Student: A phenylalanine sits in a loop of bacterial large ribosomal subunit protein bL27, right beside a lysine. How does this nanobody meet that site?

The target is: MAHKKTGGSTTQHKSRKGKRLGIKIPGGAPIKVGQIIVRQRGTKFHPGEGVGLGRDHTLFALKDGKVKFSQSLGKMIISIN

The starting nanobody is: QVQLQESGGGLVQPGGSLRLSCAASGFTDGIDAMSWVRQAPGEGREWVSSIIWDDGITYYDDSVKGRFTIARDNVKNTLYLLMDSLKSDDTAVYYCTTIAETEDGDEPIQVWGQGTQVTVSS

The predicted pose of the binder on its target:
């Protein structure tokens, strides 16, 4: 009984349920149009040049190239060079 | 807080080998992916290799394919870079790096180790 569902504290379910950030293609690596870069529940990563944002917040390539992660104004942006 | 600590650098002759290690700690949600990046004197940082932690899928820059091998130990949360057939062009400070979330917010940040020096000279 690793977790208990009671009316008390809500902690919990700190169990791992898959990847937290969901990176599928890392920075520097080559990518082809249509490939998924990141699966995410919200927009922790933001689309830059050459990257599309799906309805489920998935980031995917709009062109071939190499994946680049950069930070701007406190946000992590994914672009394709 | 996430911390990365590299080790294993040193002075070697051309054709030599080294194994770099990067000990990772402080992850609240496990490791997503990790990378090696190097910086030669007077140069920008150059991506070398990456591994997707859960799947073990690896990626290499063309300049190191066939000579370098990235690996990880899931139990010890340790990243490795096995470097063979070293050339003078491989001289650089080698950093391990990852993207992790901060404790306070859910915004991802890139975390770097302090680096370990690799020098290839006759």
């Amino acid at each position: 009984m690793a977790h208990k569902k009671t009316g008390g504290s809500t902690t919990q379910h700190k169990s791992r349920k898959g990847k937290r950030l969901g990176i599928k293609i890392p920075g520097g690596a080559p990518i082809k149009v249509g490939q998924i870069i990141v699966r995410q529940r919200g927009t922790k990563f933001h689309p830059g040049e050459g990257v599309g944002l799906g309805r489920d917040h998935t980031l995917f390539a709009l062109k071939d190239g190499k994946v680049k992660f950069s930070q701007s104004l406190g946000k992590m942006i994914i672009s394709i060079n | 807080q996430v911390q990365l600590q590299e080790s294993g650098g040193g002075l070697v002759q051309p054709g030599g080998s080294l194994r770099l290690s990067c000990a990772a700690s402080g992850f609240t949600d496990g490791i997503d992916a990790m990378s090696w990046v190097r910086q030669a004197p007077g140069e920008g940082r150059e991506w070398v290799s990456s591994i997707i932690w859960d799947d073990g899928i690896t990626y290499y820059d063309d300049s190191v394919k066939g000579r370098f091998t990235i690996a990880r130990d899931n139990v010890k949360n340790t990243l490795y870079l096995l470097m063979d057939s070293l050339k003078s062009d491989d001289t650089a400070v080698y950093y391990c790096t990852t993207i992790a979330e901060t404790e306070d917010g859910d915004e991802p940040i890139q975390v770097w180790g302090q680096g370990t020096q690799v020098t290839v000279s006759s």

Tutor: The structures and binding outcomes here are all computed, not measured. Numbering runs sequentially along each chain, making that pair target Phe45 and Lys44. In the binder's CDR3, Ile99 and Pro108 rest against the phenylalanine, while Glu101 forms a salt bridge with the lysine. Asp32 in CDR1 hydrogen-bonds to the backbone of target Leu21, Gly22 and Ile23, and CDR2 covers target Pro26.

Student: How does the first trial, I99M, E101W and D106V, compare with its parent, the best design so far?

Tutor: It probably underperforms by a wide margin. In the parent, Ile99 contacts target Ile23, Phe45 and Phe69, and Asp106 grazes target Lys44. The variant has no reliable pose. Losing two acids near that lysine, or reshaping the hydrophobic contact, could be responsible.

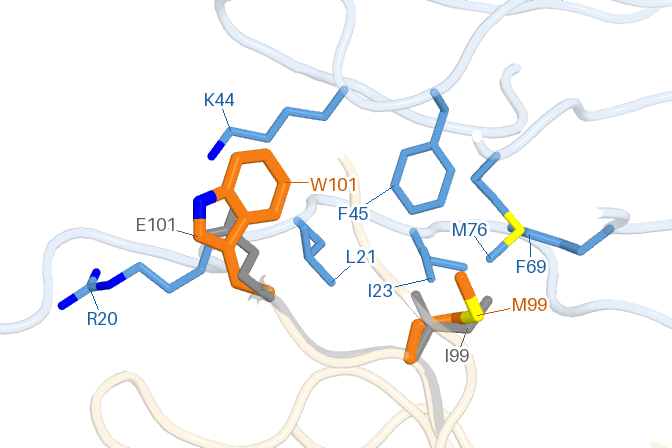
I99M and E101W are overlaid on the parent's pose near target Ile23, Lys44 and Phe45, with old side chains gray, new ones orange and target residues blue. Each close-up shows one of several predicted models, with close polar atoms joined by dashes; a bond that most other predictions lack is treated as absent in the text.

Student: Do D32L, Y59F and E107Y gain binding?

Tutor: Yes, a large gain is predicted, and this becomes the parent. Binder Leu32 gives up the aspartate's hydrogen bonds but keeps touching target Leu21 and Ile23 and reaches Phe45. Binder Phe59, without the hydroxyl, lies against target Ile25 and Pro26 instead of Pro26 and Ala29. Position 107 goes from marginal contacts to nothing steady. Elsewhere, binder Ile52 gains target Ile23, and Glu101 stops packing against target Lys44. A better hydrophobic fit is plausible, but no single substitution can take the credit.

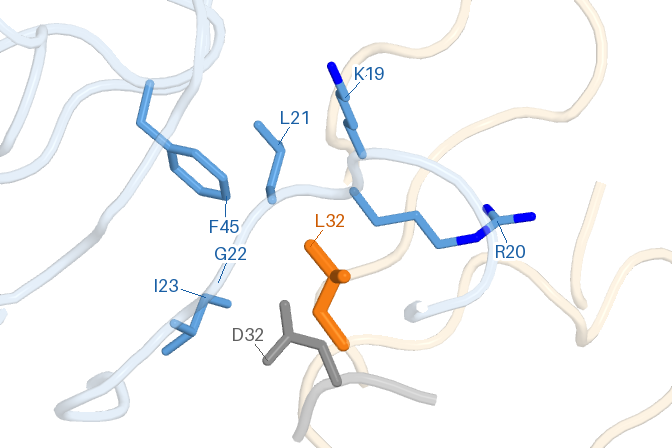
D32L is shown with target Leu21, Gly22, Ile23 and Phe45.

Student: Should we expect improvement from L32F, D106G and P108L?

Tutor: No, expect a steep decline. The parent's Asp106 makes a backbone hydrogen bond with target Lys44, and its Pro108 nestles against target Lys44, Phe45 and Met76. The variant cannot be placed confidently. Adding glycine and removing proline may loosen CDR3, or the ring at 32 may be too bulky.

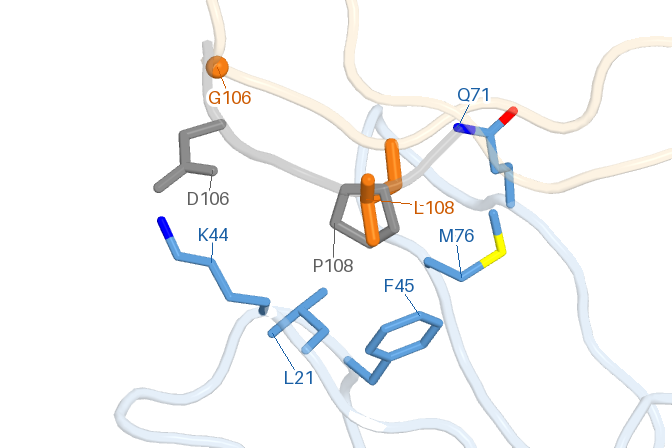
P108L and D106G are overlaid on the parent's pose near target Lys44, Phe45 and Met76.

Student: How does predicted affinity change with D29W, G30Y and I109H?

Tutor: It falls sharply, leaving no dependable pose. The parent's Asp29 and Gly30 in CDR1 have no steady target contact, and its Ile109 only brushes target Gln71 and Met76, so lost contacts explain little. Two new aromatic side chains might distort CDR1.

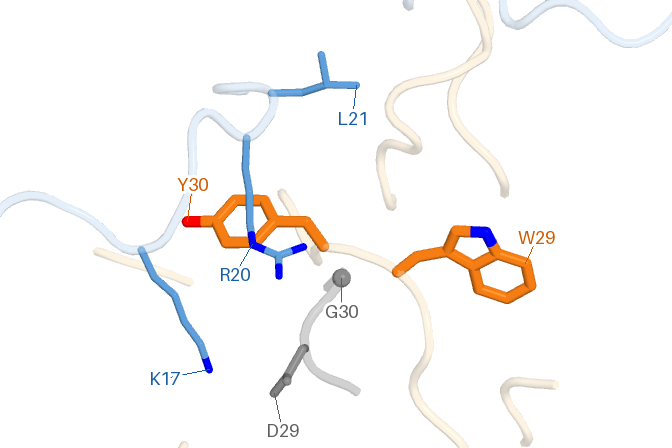
G30Y and D29W are overlaid on the parent's pose near target Lys17, Arg20 and Leu21.

Student: What happens to binding with I52T, I99L and D106N?

Tutor: Modelled binding decreases greatly, and the docking becomes uncertain. The parent's Ile52 and Ile99 both meet target Ile23, with Ile52 also touching target Pro26. Threonine adds polarity there, leucine moves a branch, and asparagine removes a charge near target Lys44. Any of these could matter.

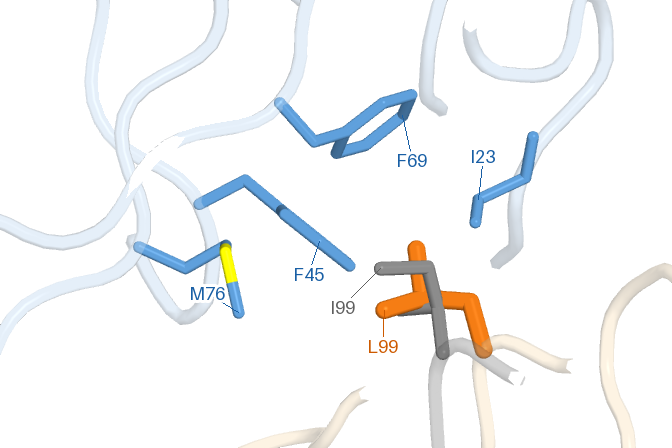
I99L is shown with target Ile23, Phe45, Phe69 and Met76.

Student: How does I99W alone compare with the parent?

Tutor: It probably performs far worse. Binder Ile99 fits among target Ile23, Phe45 and Phe69, whereas tryptophan yields no convincing complex. Its double ring is hydrophobic, but likely too large for that space.

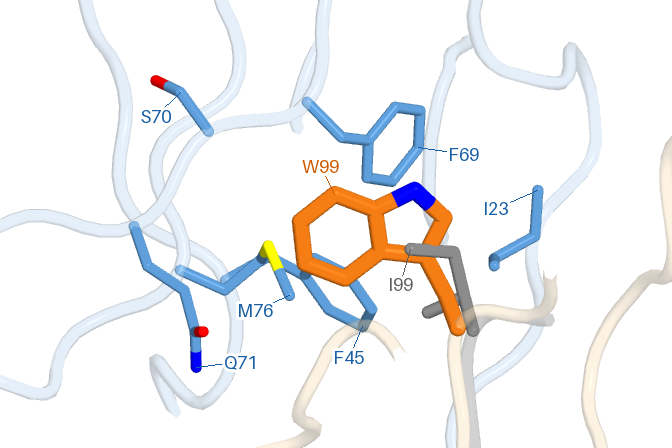
I99W is overlaid on the parent's pose near target Ile23, Phe45 and Phe69.

Student: Is L32S a gain-of-binding substitution?

Tutor: No, it is predicted to be about neutral, so the parent keeps leucine. Ser32 loses target Ile23 and Phe45 but stays against Leu21 and hydrogen-bonds to its backbone. Binder Ile52 loses its packing, while Trp47, Phe59 and Glu101 pick up target Pro30, Ala29 and Lys44, respectively. These exchanges seem to balance, suggesting that position 32 need not be hydrophobic.

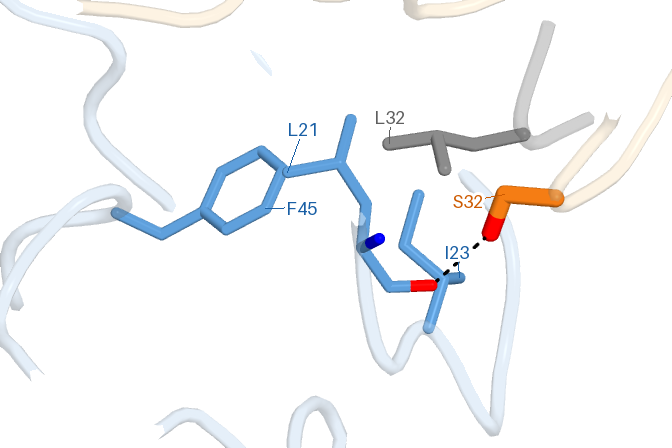
L32S is shown with target Leu21, Ile23 and Phe45.

Student: Would L32K, I52V and E101R improve the binder?

Tutor: No, expect a large decline. In the parent, these positions collectively touch target Leu21, Ile23, Pro26 and Phe45, all nonpolar. The variant finds no trustworthy arrangement. Added positive charge may suit this lysine-rich target poorly, and valine shortens the reach of position 52.

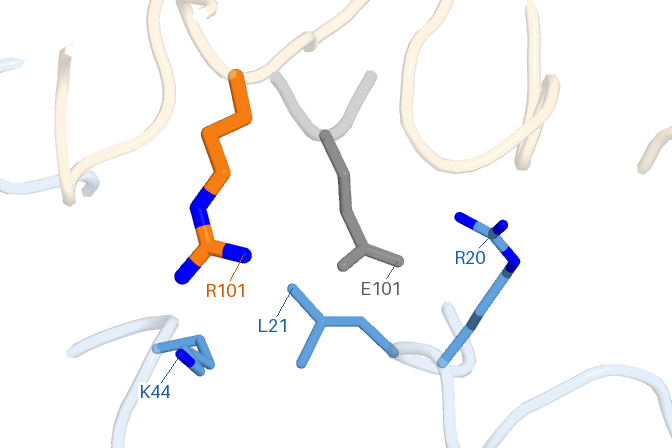
E101R is overlaid on the parent's pose near target Arg20, Leu21 and Lys44.

Student: What does I99V do to predicted affinity?

Tutor: It falls steeply. The binder adopts a different pose, with Val99 against target Gly34 and Phe60 instead of Ile23, Phe45 and Phe69. Valine is just one carbon smaller, so together with the tryptophan result, this suggests a narrow size requirement.

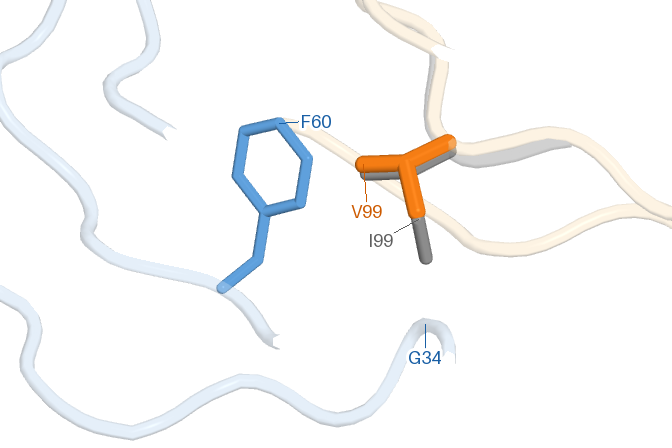
I99V is shown near target Gly34 and Phe60, with the parent overlaid on the new pose.

Student: Suppose L32D, A33P and P108S go in together. What happens?

Tutor: Computed binding decreases greatly, with no settled pose. The parent's Leu32 and Pro108 both touch target Phe45, and polar replacements may cover that ring poorly. Proline could also strain CDR1 where binder Ala33 grazes target Ile23.

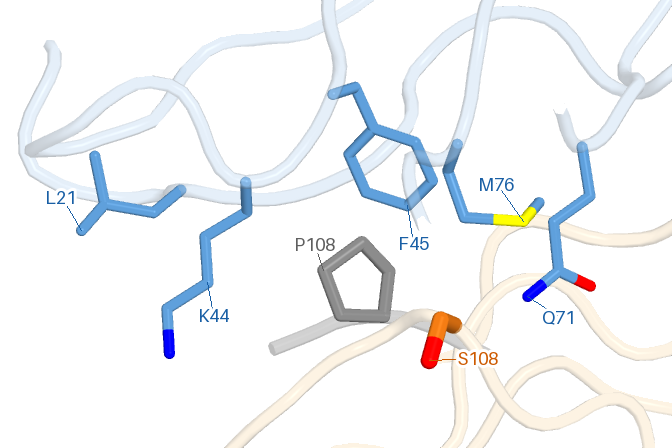
P108S is shown with target Lys44, Phe45 and Met76.

Student: How do L32S, I52T and P108I fare against the parent?

Tutor: They probably underperform badly, and the new contacts are uncertain. Since L32S alone is about neutral, suspicion falls on threonine beside target Ile23 and Pro26, on losing the proline against target Phase45, or on the combination.

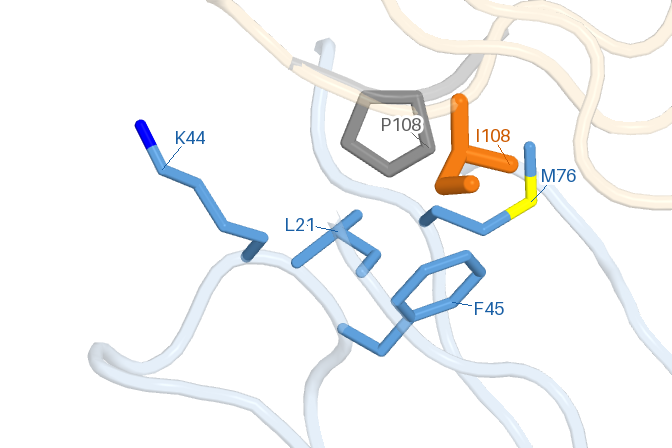
P108I is overlaid on the parent's pose near target Lys44, Phe45 and Met76.

Student: Does D54Y count as a gain?

Tutor: No, it is predicted to lose binding. Neither residue at this CDR2 position touches the target steadily, so contacts don't explain the loss. The aspartate might offer longer-range attraction to the positively charged target.

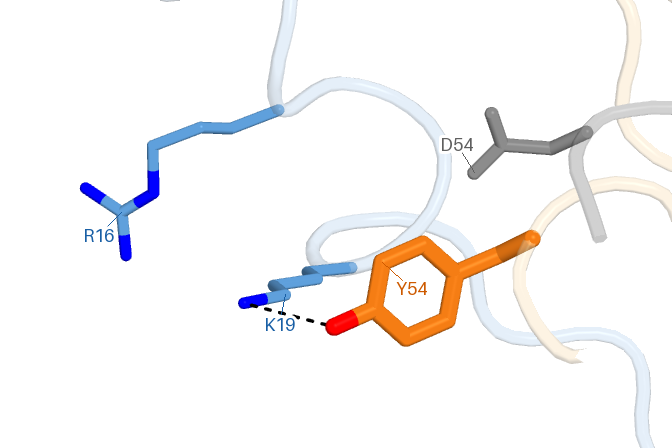
D54Y is shown with target Arg16 and Lys19.

Student: Should we expect L32W to help?

Tutor: No, expect a severe decline. Binder Leu32 lies against target Leu21, Ile23 and Phe45, but tryptophan gives no credible placement. With little serine tolerated here, excess bulk is the likely problem.

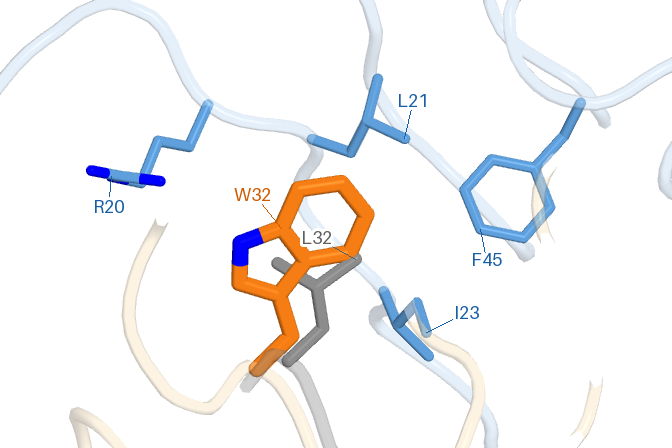
L32W is overlaid on the parent's pose near target Leu21, Ile23 and Phe45.

Student: Where does predicted affinity go with L32D, F59Y and P108T?

Tutor: Far down, and the pose is unresolved. Two substitutions restore starting residues, possibly undoing the contacts of binder Leu32 with target Phe45 and binder Phe59 with target Ile25. The third removes the proline ring beside target Phase45 and Met76. Their effects cannot be separated.

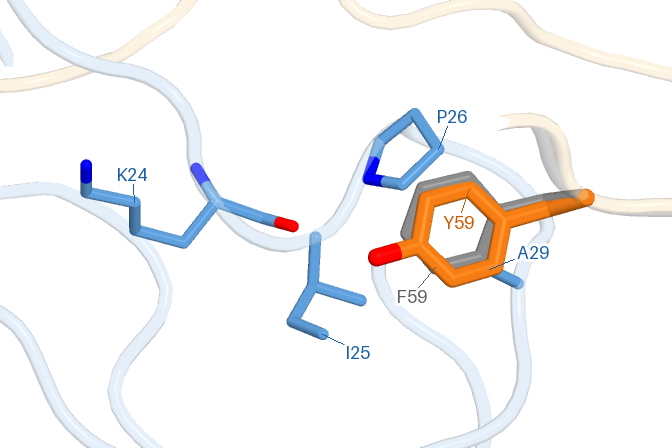
F59Y is overlaid on the parent's pose near target Lys24, Ile25, Pro26 and Ala29.

Student: What happens with D29Y, L32Y and S50L?

Tutor: Binding is expected to decrease sharply, and no clear pose emerges. The parent's Asp29 has no steady partner, but its Leu32 meets target Ile23 and Phe45, and its Ser50 meets target Pro26. Larger residues could crowd either spot, as tryptophan seems to at 32.

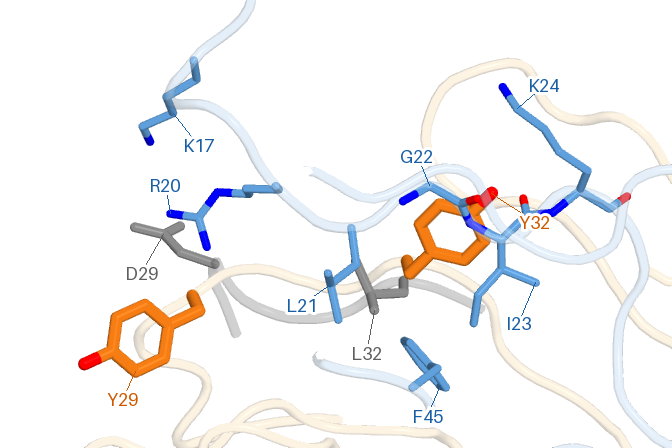
L32Y and D29Y are overlaid on the parent's pose near target Arg20, Leu21, Ile23 and Phe45.

Student: How does S50R measure up?

Tutor: It probably falls far short of the parent. Small Ser50 in CDR2 sits against target Pro26, while the arginine variant has no reliable docking. A long, charged side chain presumably lacks room against that nonpolar ring.

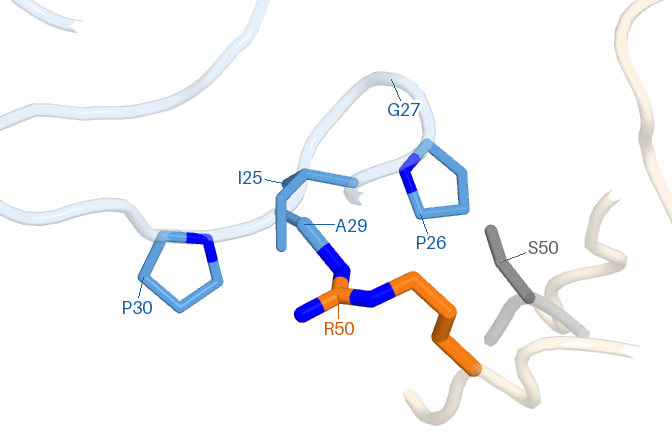
S50R is shown with target Ile25, Pro26, Gly27 and Ala29.

Student: Does I109E gain binding?

Tutor: No, a large loss is predicted. Ile109 in CDR3 only skims target Gln71 and Met76, yet with glutamate the binder docks differently and this position has no steady contact. Such light contacts hardly explain the drop, though isoleucine may support the loop's shape.

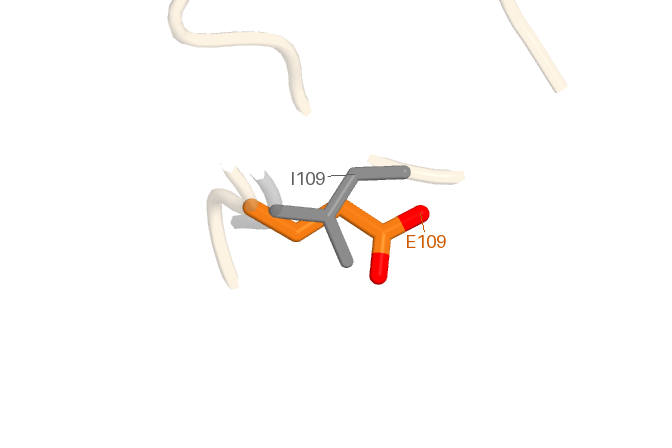
I109E is shown with the parent overlaid on the new pose and no target residue close enough to draw.

Student: Would A33S improve the binder?

Tutor: Yes, improvement is expected, and this becomes the parent. Both alanine and serine at this CDR1 position make only glancing contact with target Ile23, so the contacts leave the gain unexplained. The hydroxyl might steady the binder's own loop.

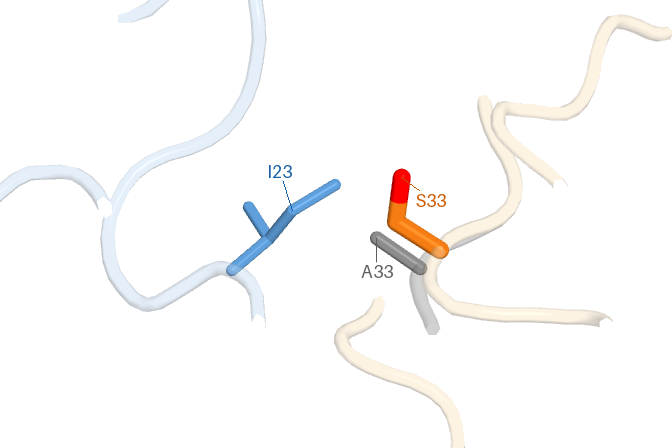
A33S is shown with target Ile23.

Student: How does predicted affinity respond to G30S, F59Y and P108L?

Tutor: It falls greatly, so the parent stays. Binder position 30 still has no steady contact. Tyr59 keeps target Pro26 but trades Ile25 for a hydrogen bond to the backbone of target Lys24. Leu108 keeps proline's partners and adds a backbone hydrogen bond with target Gln71. However, the pose shifts, and binder Asp106 loses its backbone hydrogen bond with target Lys44. The new bonds apparently fail to repay that disturbance.

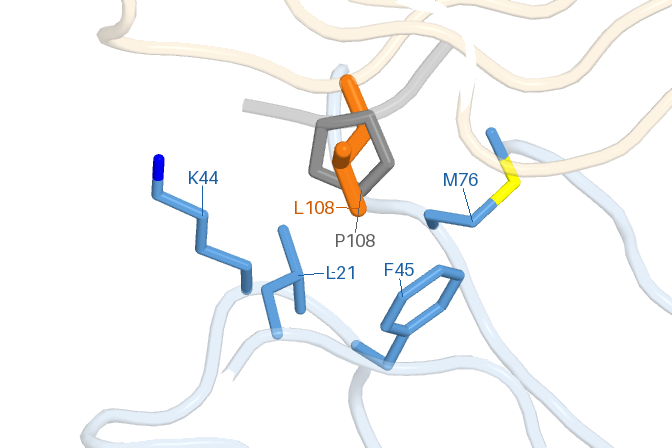
P108L is shown with target Leu21, Lys44, Phe45 and Met76.

Student: Which design is best overall?

Tutor: The one carrying D32L, A33S, Y59F and E107Y, which is predicted to bind far better than the start, with a confidently modelled interface.

Its sequence is: QVQLQESGGGLVQPGGSLRLSCAASGFTDGILSMSWVRQAPGEGREWVSSIIWDDGITFYDDSVKGRFTIARDNVKNTLYLLMDSLKSDDTAVYYCTTIAETEDGDYPIQVWGQGTQVTVSS

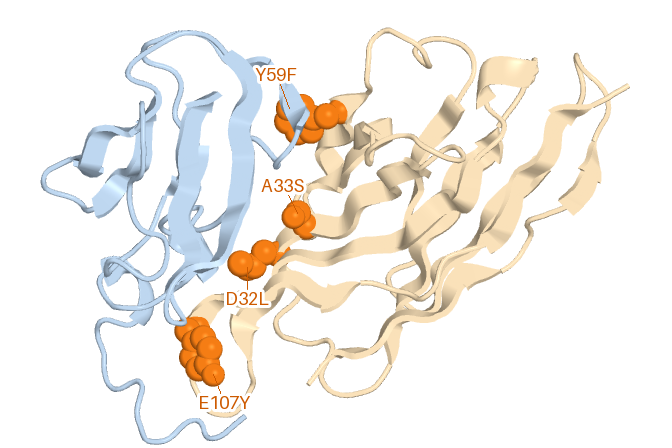
The final complex shows the target in pale blue and the binder in pale orange, with side chains that differ from the start as orange spheres.

Student: So what does this target want from a binder?

Tutor: The predictions favor closely fitted hydrophobic contact around target Ile23 and Phe45. Binder Ile99 touches both, plus target Phe69, and neither valine nor tryptophan can replace it. Binder Leu32 joins that patch, though serine does about as well, and serine is preferred to alanine at 33. Binder Pro108 covers target Lys44, Phe45 and Met76, while Asp106 meets the lysine with a backbone hydrogen bond and a salt bridge. Both look worth keeping, although neither is changed alone.

Around target Pro26, the favored arrangement is the binder's small Ser50 with nonpolar Ile52 and Phe59, while framework Trp47 hydrogen-bonds to the backbone of target Gly27. The predictions argue against tryptophan at binder position 32, arginine at 50, tyrosine at 54 and glutamate at 109. Those last two show that a position with little target contact is not necessarily free to change.